# A helical minibinder against a CheY-like chemotaxis protein

The surface covered by the binder, on a CheY-like chemotaxis protein from Flavobacterium, was formed by helices and their adjoining loops. It presented a strip of hydrophobic side chains bordered by charged ones, and the 78-residue minibinder lay against it with two helices. All structures and outcomes described here were computed, and none was measured in a binding experiment.

Target sequence: MIKNGNILIVEDDADDKEILEDVIVSLGNTNKIVWKMNGAEALSYLSCSDEKMLIIFCDINMPIMNGLELKRLIDADPVLRKKSIPFIFYSTAASEQAIEEAYTTLSIQGFFTKENDYHKTKSMVNVVIEYWKNCVHPNT

Starting binder: SKEKKEYRKMIEELEKIVKEIIPILLKLKEELDKLLNAGSSEENEKKIKEIKELIKMLIELMVMLAEIIIELQKAINQ

This is the structural model for those sequences.
């Protein structure tokens, strides 16, 4: 299983990235955390890296290439699609159209709204990470 | 300021180019998928190599454009 794989955070806001990273580390996770500030950098990393991946946390609203555009490009790629890396949208706001696209046309593994409450965030992140650490992955 | 307004216009133009590349990448990835699922032939293998090279070049171009946009944003926020 890929329970020790990298955790990719795709987030343009450094403060939001630091909060999520702090939560992940505070839960006792020793996984390597990779941060990319936009969808284009994330796509390049995913396309070129041979490192094993546990999960992707991705914001929707980002400049340059947003999270929906990134996910469409991941799903269209036969190599990345085969890796089946769990993809979680983690965003402050989402339109009804974005939520509908995510669940009906994209292969996402979760969609969560950012919380102001640190303990709620910690609880949610723990559930998501522990769930996927225990799942069977096609790209082990 | 006049310089910052010019930088914002440049950012907008570069972002437009990235947005135009995305559908091209989607189509190339779809074509790659079709070729990988087709029977093996010398012609198909050549097309696969060419499409993979184009995808790589376009991703590298988007990353380079993103780096330029970031540097222009820094110049605005000086």

In the starting model, binder helix 1 ran from target I64 and M65, past E69 and L73, to P78. Helix 2 covered target L43, S44 and E41 and also reached I64 and M65. Each round was compared with the working design, the best sequence up to that point.

## 1. E15->Q and I70->Q

The first round changed binder E15 in helix 1, which grazed target P63 and I64, and binder I70 in helix 2, which grazed target N38 and I64. The pair was expected to enhance affinity and became the working design.

Q15 packed against target I64 and hydrogen-bonded to its backbone, while Q70 only brushed target M37, N38, E41 and I64. A glutamine amide can donate a hydrogen bond where a charged glutamate cannot, making Q15 a plausible source of the gain, but neither change was tested alone.

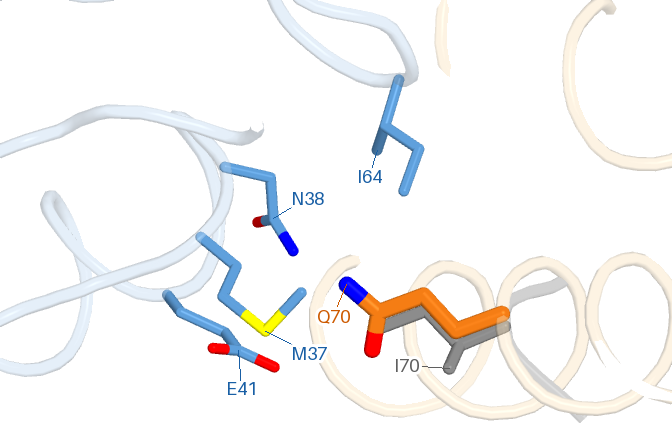
I70->Q near target M37, N38, E41 and I64, with the old side chain in gray, the new one in orange and target residues in blue. Each close-up shows one of several predicted models, with close polar atoms joined by dashes; the text counts only contacts that most of the models share.

## 2. Q70->L

Binder Q70, in light contact with target M37, N38, E41 and I64, was replaced by leucine. The calculation disfavored this change, and glutamine stayed.

L70 did pack on target I64, so the added hydrophobic contact did not explain the result. Leucine may have been a poorer match for the polar neighbors, target N38 and E41.

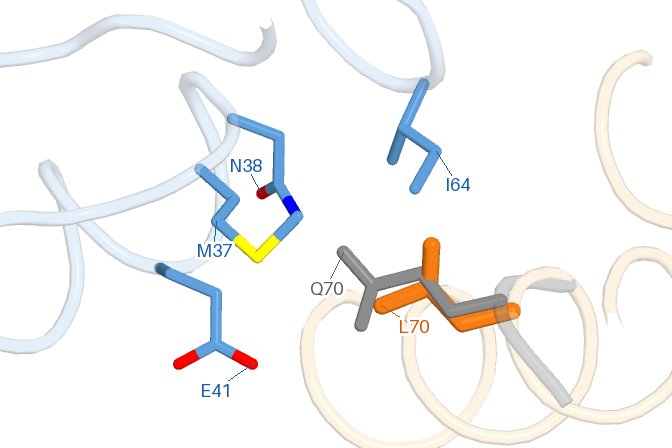
Q70->L beside target M37, N38, E41 and I64.

## 3. D33->E

In helix 1 of the working design, binder D33 rested against target P78. Lengthening it to glutamate had essentially no predicted effect, and the change was not kept.

E33 held the P78 contact and formed a salt bridge with target R81. Aspartate had made that same bridge in the starting model, so either acid seemed able to reach the arginine.

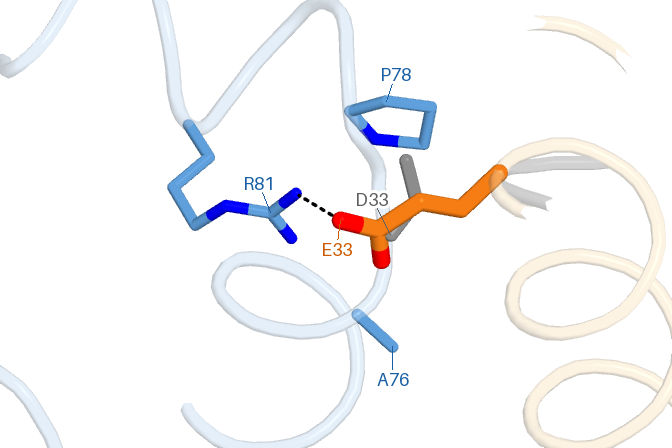
D33->E with target A76, P78 and R81.

## 4. L32->Q and Q70->K

This round altered binder L32, which packed on target P78, together with the loosely engaged binder Q70. The predicted effect was negative, and both changes were dropped.

K70 formed a salt bridge with target E41, but Q32 hardly reached P78. Packing was also lost between binder D33 and target P78, and between binder I69 and target I64. The new ion pair may have been too little compensation, although the cost could not be assigned to either change.

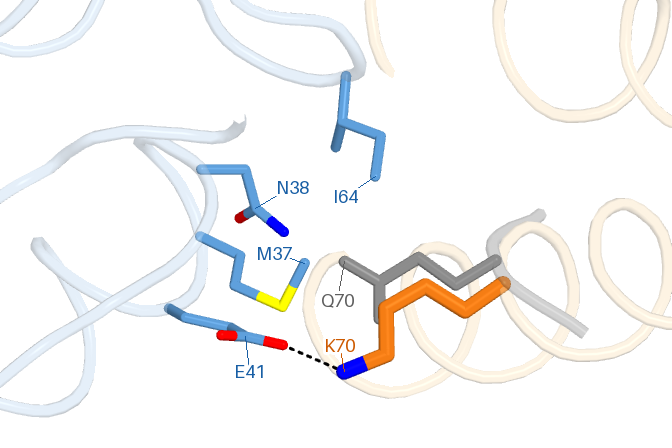
Q70->K among target M37, N38, E41 and I64.

## 5. V63->L

Binder V63 in helix 2, then only skimming target A40, E41 and S44, was enlarged to leucine. This was expected to hurt binding, so valine remained.

L63 packed on target E41, and binder Q70 gained a hydrogen bond to E41 and packing on target I64. These gains did not account for the outcome. One possibility was that the longer hydrophobic side chain crowded a carboxylate that preferred to stay solvated.

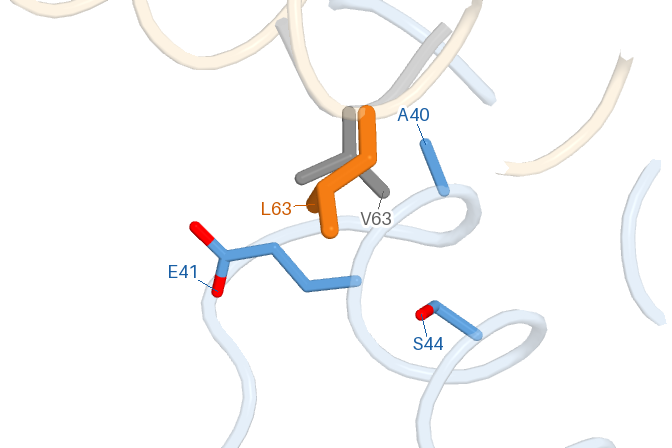
V63->L facing target A40, E41 and S44.

## 6. E67->K

Binder E67 had lain near the like-charged target E41 in the starting model, but had no stable target contact in the working design. Reversing its charge left predicted affinity about the same, and glutamate was retained.

K67 made only glancing contact with E41. The two were probably too loosely associated for the opposite charges to matter much.

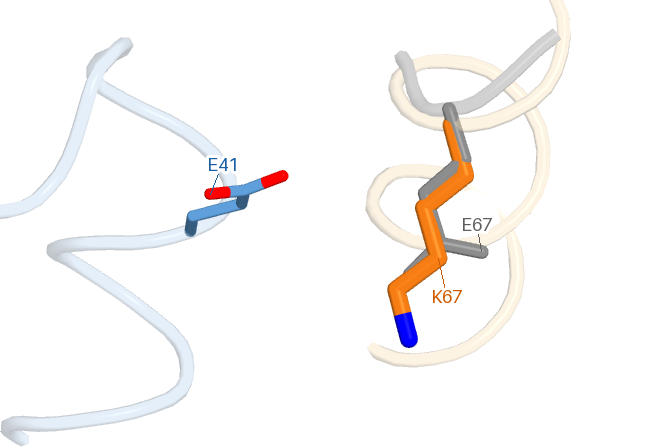
E67->K near target E41.

## 7. K19->P and K29->N

Two helix 1 lysines were replaced. Binder K19 formed a salt bridge with target E69, while binder K29 packed along target L73, A76 and D77 and paired with the D77 carboxylate. The combination was expected to reduce affinity sharply and was discarded.

P19 made no lasting contact, and N29 lay against target A76, D77 and P78 without reaching L73. Both salt bridges disappeared, as did binder Q15's hydrogen bond and packing at target I64 and binder D33's contact with target P78. Proline lacks the backbone NH needed within a helix, so distortion could have spread the damage, though its share was not isolated.

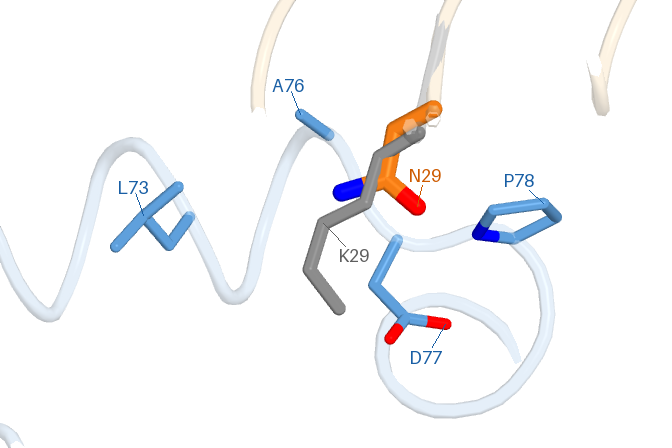
K29->N with target L73, A76, D77 and P78.

## 8. L25->W and K29->W

Tryptophan was introduced at binder L25, which packed on target L73, and one turn along at K29, which touched target L73, A76 and D77. The calculation strongly disfavored the pair, and the working design stood.

The variant could not be placed reliably on the target, leaving no contacts to interpret. Two indole rings may have been too bulky to share the surface over L73, but this did not establish how either would behave alone.

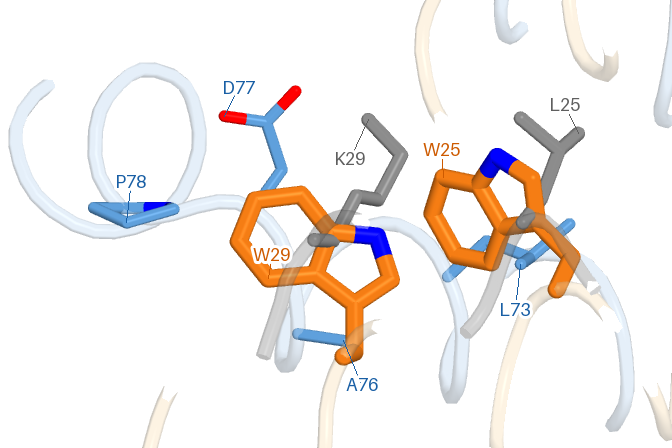
L25->W and K29->W with target L73, A76, D77 and P78.

## 9. M62->E and A66->M

In helix 2, binder M62 lay against target M65 and binder A66 against target I64. Changing them to glutamate and methionine had a strongly negative predicted effect, and neither was adopted.

The modelled binding position was again uncertain. Placing a charge against methionine could carry a desolvation cost, and a long side chain might not fit where alanine had sat. Either or both could have been responsible.

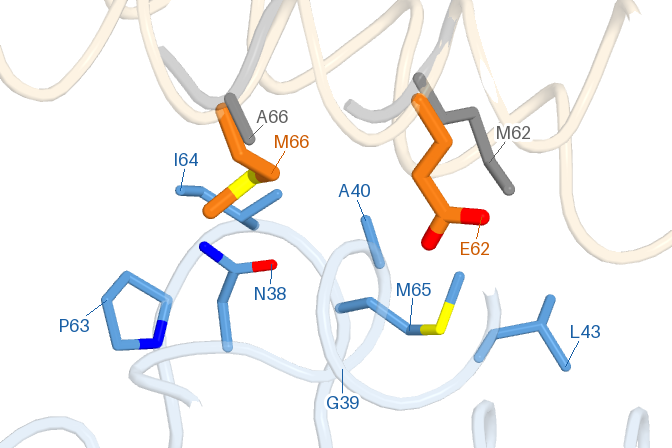
M62->E and A66->M laid onto the earlier design's pose, with target residues including A40, L43, P63, I64 and M65.

## 10. M62->F

Here binder M62, the partner of target M65, was changed alone to phenylalanine. The substitution was expected to hurt binding considerably, and methionine stayed.

F62 packed on target A40 and M65, but helix 1 lost the contacts of binder V18 with target I64 and binder I22 with target M65. The rigid ring probably propped that helix away from the surface, whereas flexible methionine could fit around its neighbors. Hydrophobicity alone was apparently not enough here.

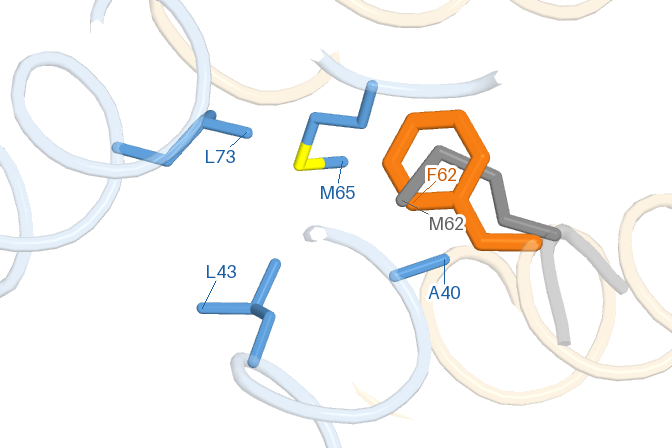
M62->F among target A40, L43, M65 and L73.

## 11. K19->M and D33->L

Binder K19, paired with target E69, and binder D33, resting on target P78, both became hydrophobic. Together the changes were expected to reduce affinity, so they were set aside.

M19 still packed on E69 and L33 on P78, and binder Q70 gained packing on target I64. The salt bridge to E69 was gone, however, and leucine could not pair with nearby target R81. Losing charge complementarity was a reasonable explanation, without showing which position mattered more.

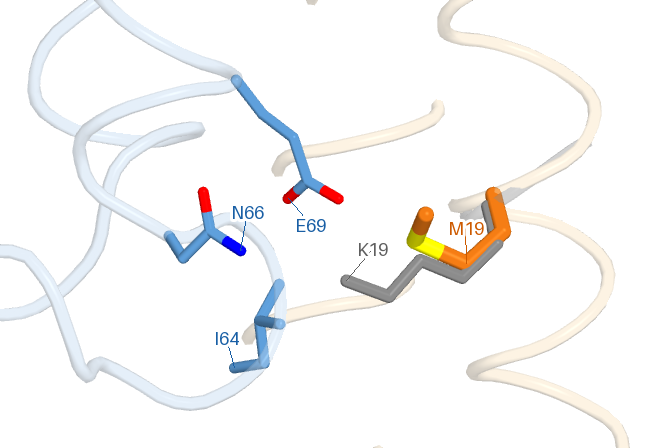
K19->M near target I64, N66 and E69.

## 12. Q70->Y

Binder Q70, still on the fringe of target M37, N38, E41 and I64, was exchanged for tyrosine. The calculation was roughly indifferent, and the working design kept glutamine.

Y70 packed on target M37, showing that the model had room for a ring. Tyrosine and glutamine both carry an uncharged polar tip that leucine lacks, which might explain why they fared better on this partly polar edge.

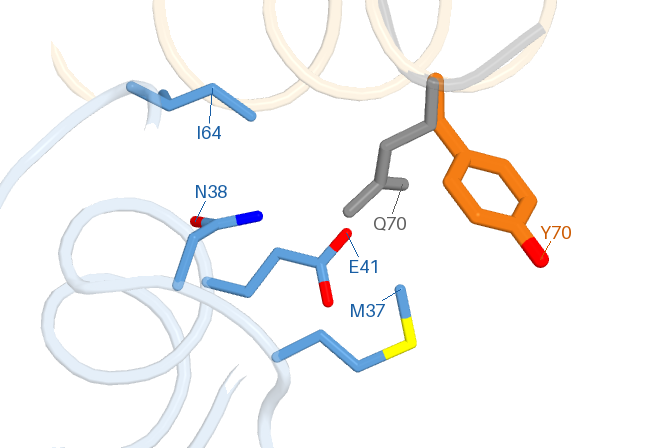
Q70->Y beside target M37, N38, E41 and I64.

## 13. K29->Y

Binder K29, which lay across target L73, A76 and D77 and formed a salt bridge with D77, was changed to tyrosine. This was favored by the calculation, and Y29 entered the working design.

Tyrosine packed on the same target residues without the salt bridge. Its flat ring probably covered L73 and A76 more effectively than a flexible lysine, with a hydroxyl compatible with the polar surroundings. Unlike the tryptophan in round 8, it was a single ring, and binder L25 remained in place beside it.

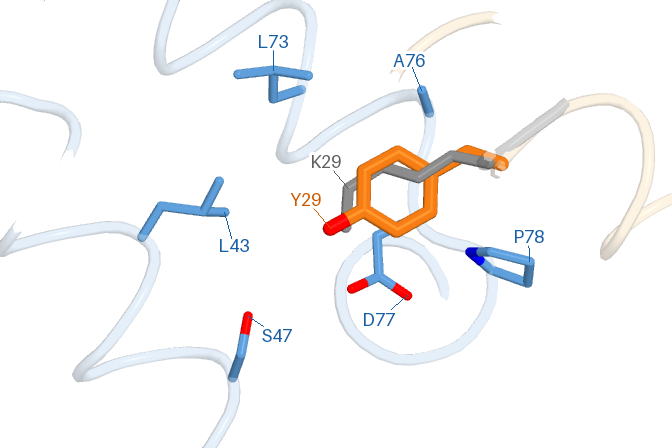
K29->Y with target residues including L73, A76, D77 and P78.

## 14. A75->K

Binder A75, near the end of helix 2, had no persistent contact with the target. Substituting lysine was predicted to be about neutral and was not carried forward.

K75 did not engage the target either, as might be anticipated for a position outside the interface.

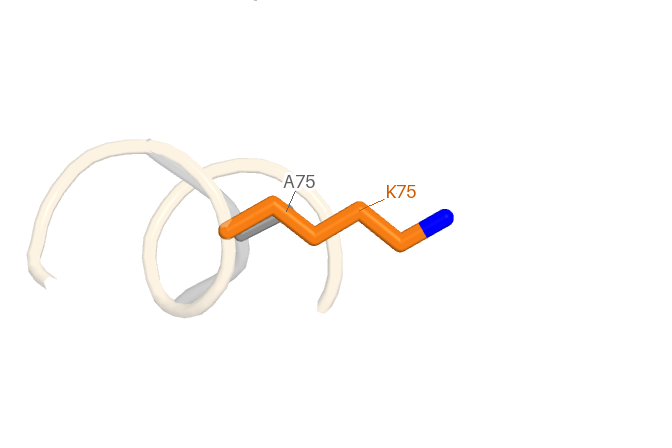
A75->K, with no target residue close enough to be drawn.

## 15. L26->M

Binder L26 in helix 1 packed against target R72 and L73. With methionine there, expected affinity was little changed, and leucine was kept.

M26 preserved the L73 contact and traded R72 for target A76. The two similarly sized hydrophobic side chains seemed to offer equivalent ways of covering this patch.

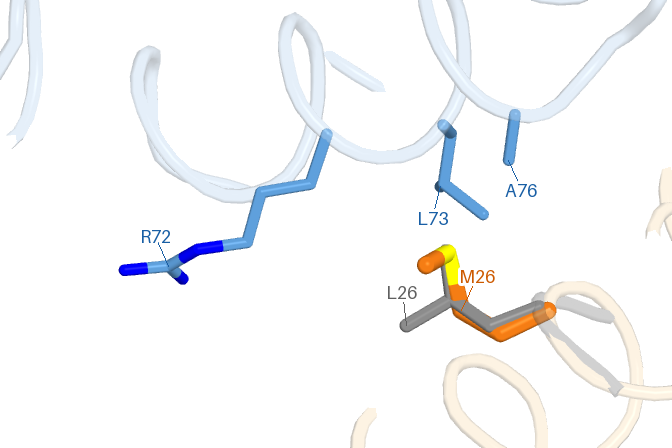
L26->M against target R72, L73 and A76.

## 16. Y29->K and K52->R

Binder Y29, lying on target L73, A76 and D77, was returned to lysine, while binder K52, which had no regular target contact, became arginine. The predicted effect was negative, and the working design was unchanged.

K29 recovered the salt bridge with target D77, and R52 stayed clear of the target. Read alongside round 13, which isolated position 29, this pointed to the loss of tyrosine as the likely cause.

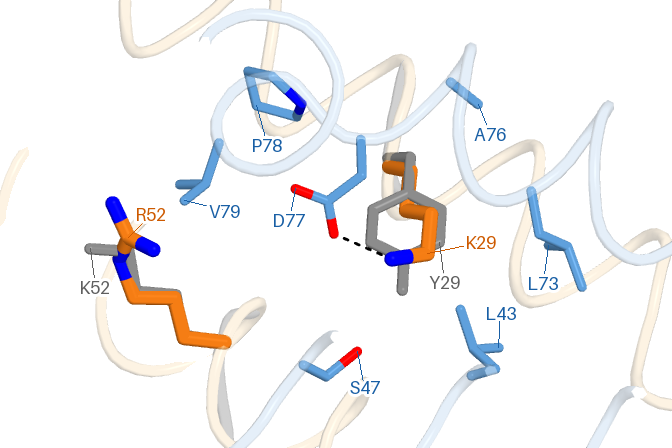
Y29->K and K52->R, with target residues including L73, A76, D77 and P78.

## The resulting design

The best design came from round 13 and carried E15->Q, K29->Y and I70->Q. It was expected to bind far better than the starting sequence, and its interface was modelled with confidence. In that model, binder Q70 packed on target I64 and binder D33 formed the salt bridge with target R81, contacts that had come and gone across the run.

Final binder: SKEKKEYRKMIEELQKIVKEIIPILLKLYEELDKLLNAGSSEENEKKIKEIKELIKMLIELMVMLAEIIQELQKAINQ

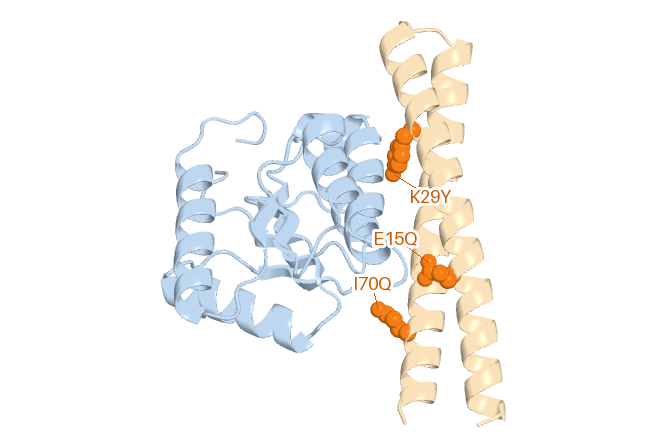
The final complex, with the target in pale blue, the binder in pale orange and side chains that differ from the start as orange spheres.

## What the predictions favored at this surface

The predictions favored closely fitted hydrophobic coverage of target I64, M65 and L73. Binder V18, A66 and I69 lay on I64, while I22 and flexible M62 covered M65. Over L73, binder L25 was joined by leucine or methionine at 26 and by tyrosine at 29, which was preferred to a salt-bridging lysine. Binder L32 and L36 covered target P78, and I59 covered target L43 and S44, though none of these was varied alone.

Around that core, the favored design used polar side chains: binder Q15 at the backbone of target I64, K19 opposite target E69, and either acid at 33 near target R81. Binder position 70 accepted glutamine or tyrosine, and valine was preferred at 63.

The single changes to avoid, by these calculations, were phenylalanine at binder position 62 and leucine at 63 or 70. Proline in helix 1, paired tryptophans over target L73, and charge or bulk against target M65 and I64 were also suspect, but appeared only in combinations. Added contacts and salt bridges did not reliably improve predicted affinity, and the favored changes were those that complemented the surface while preserving the packing of both helices.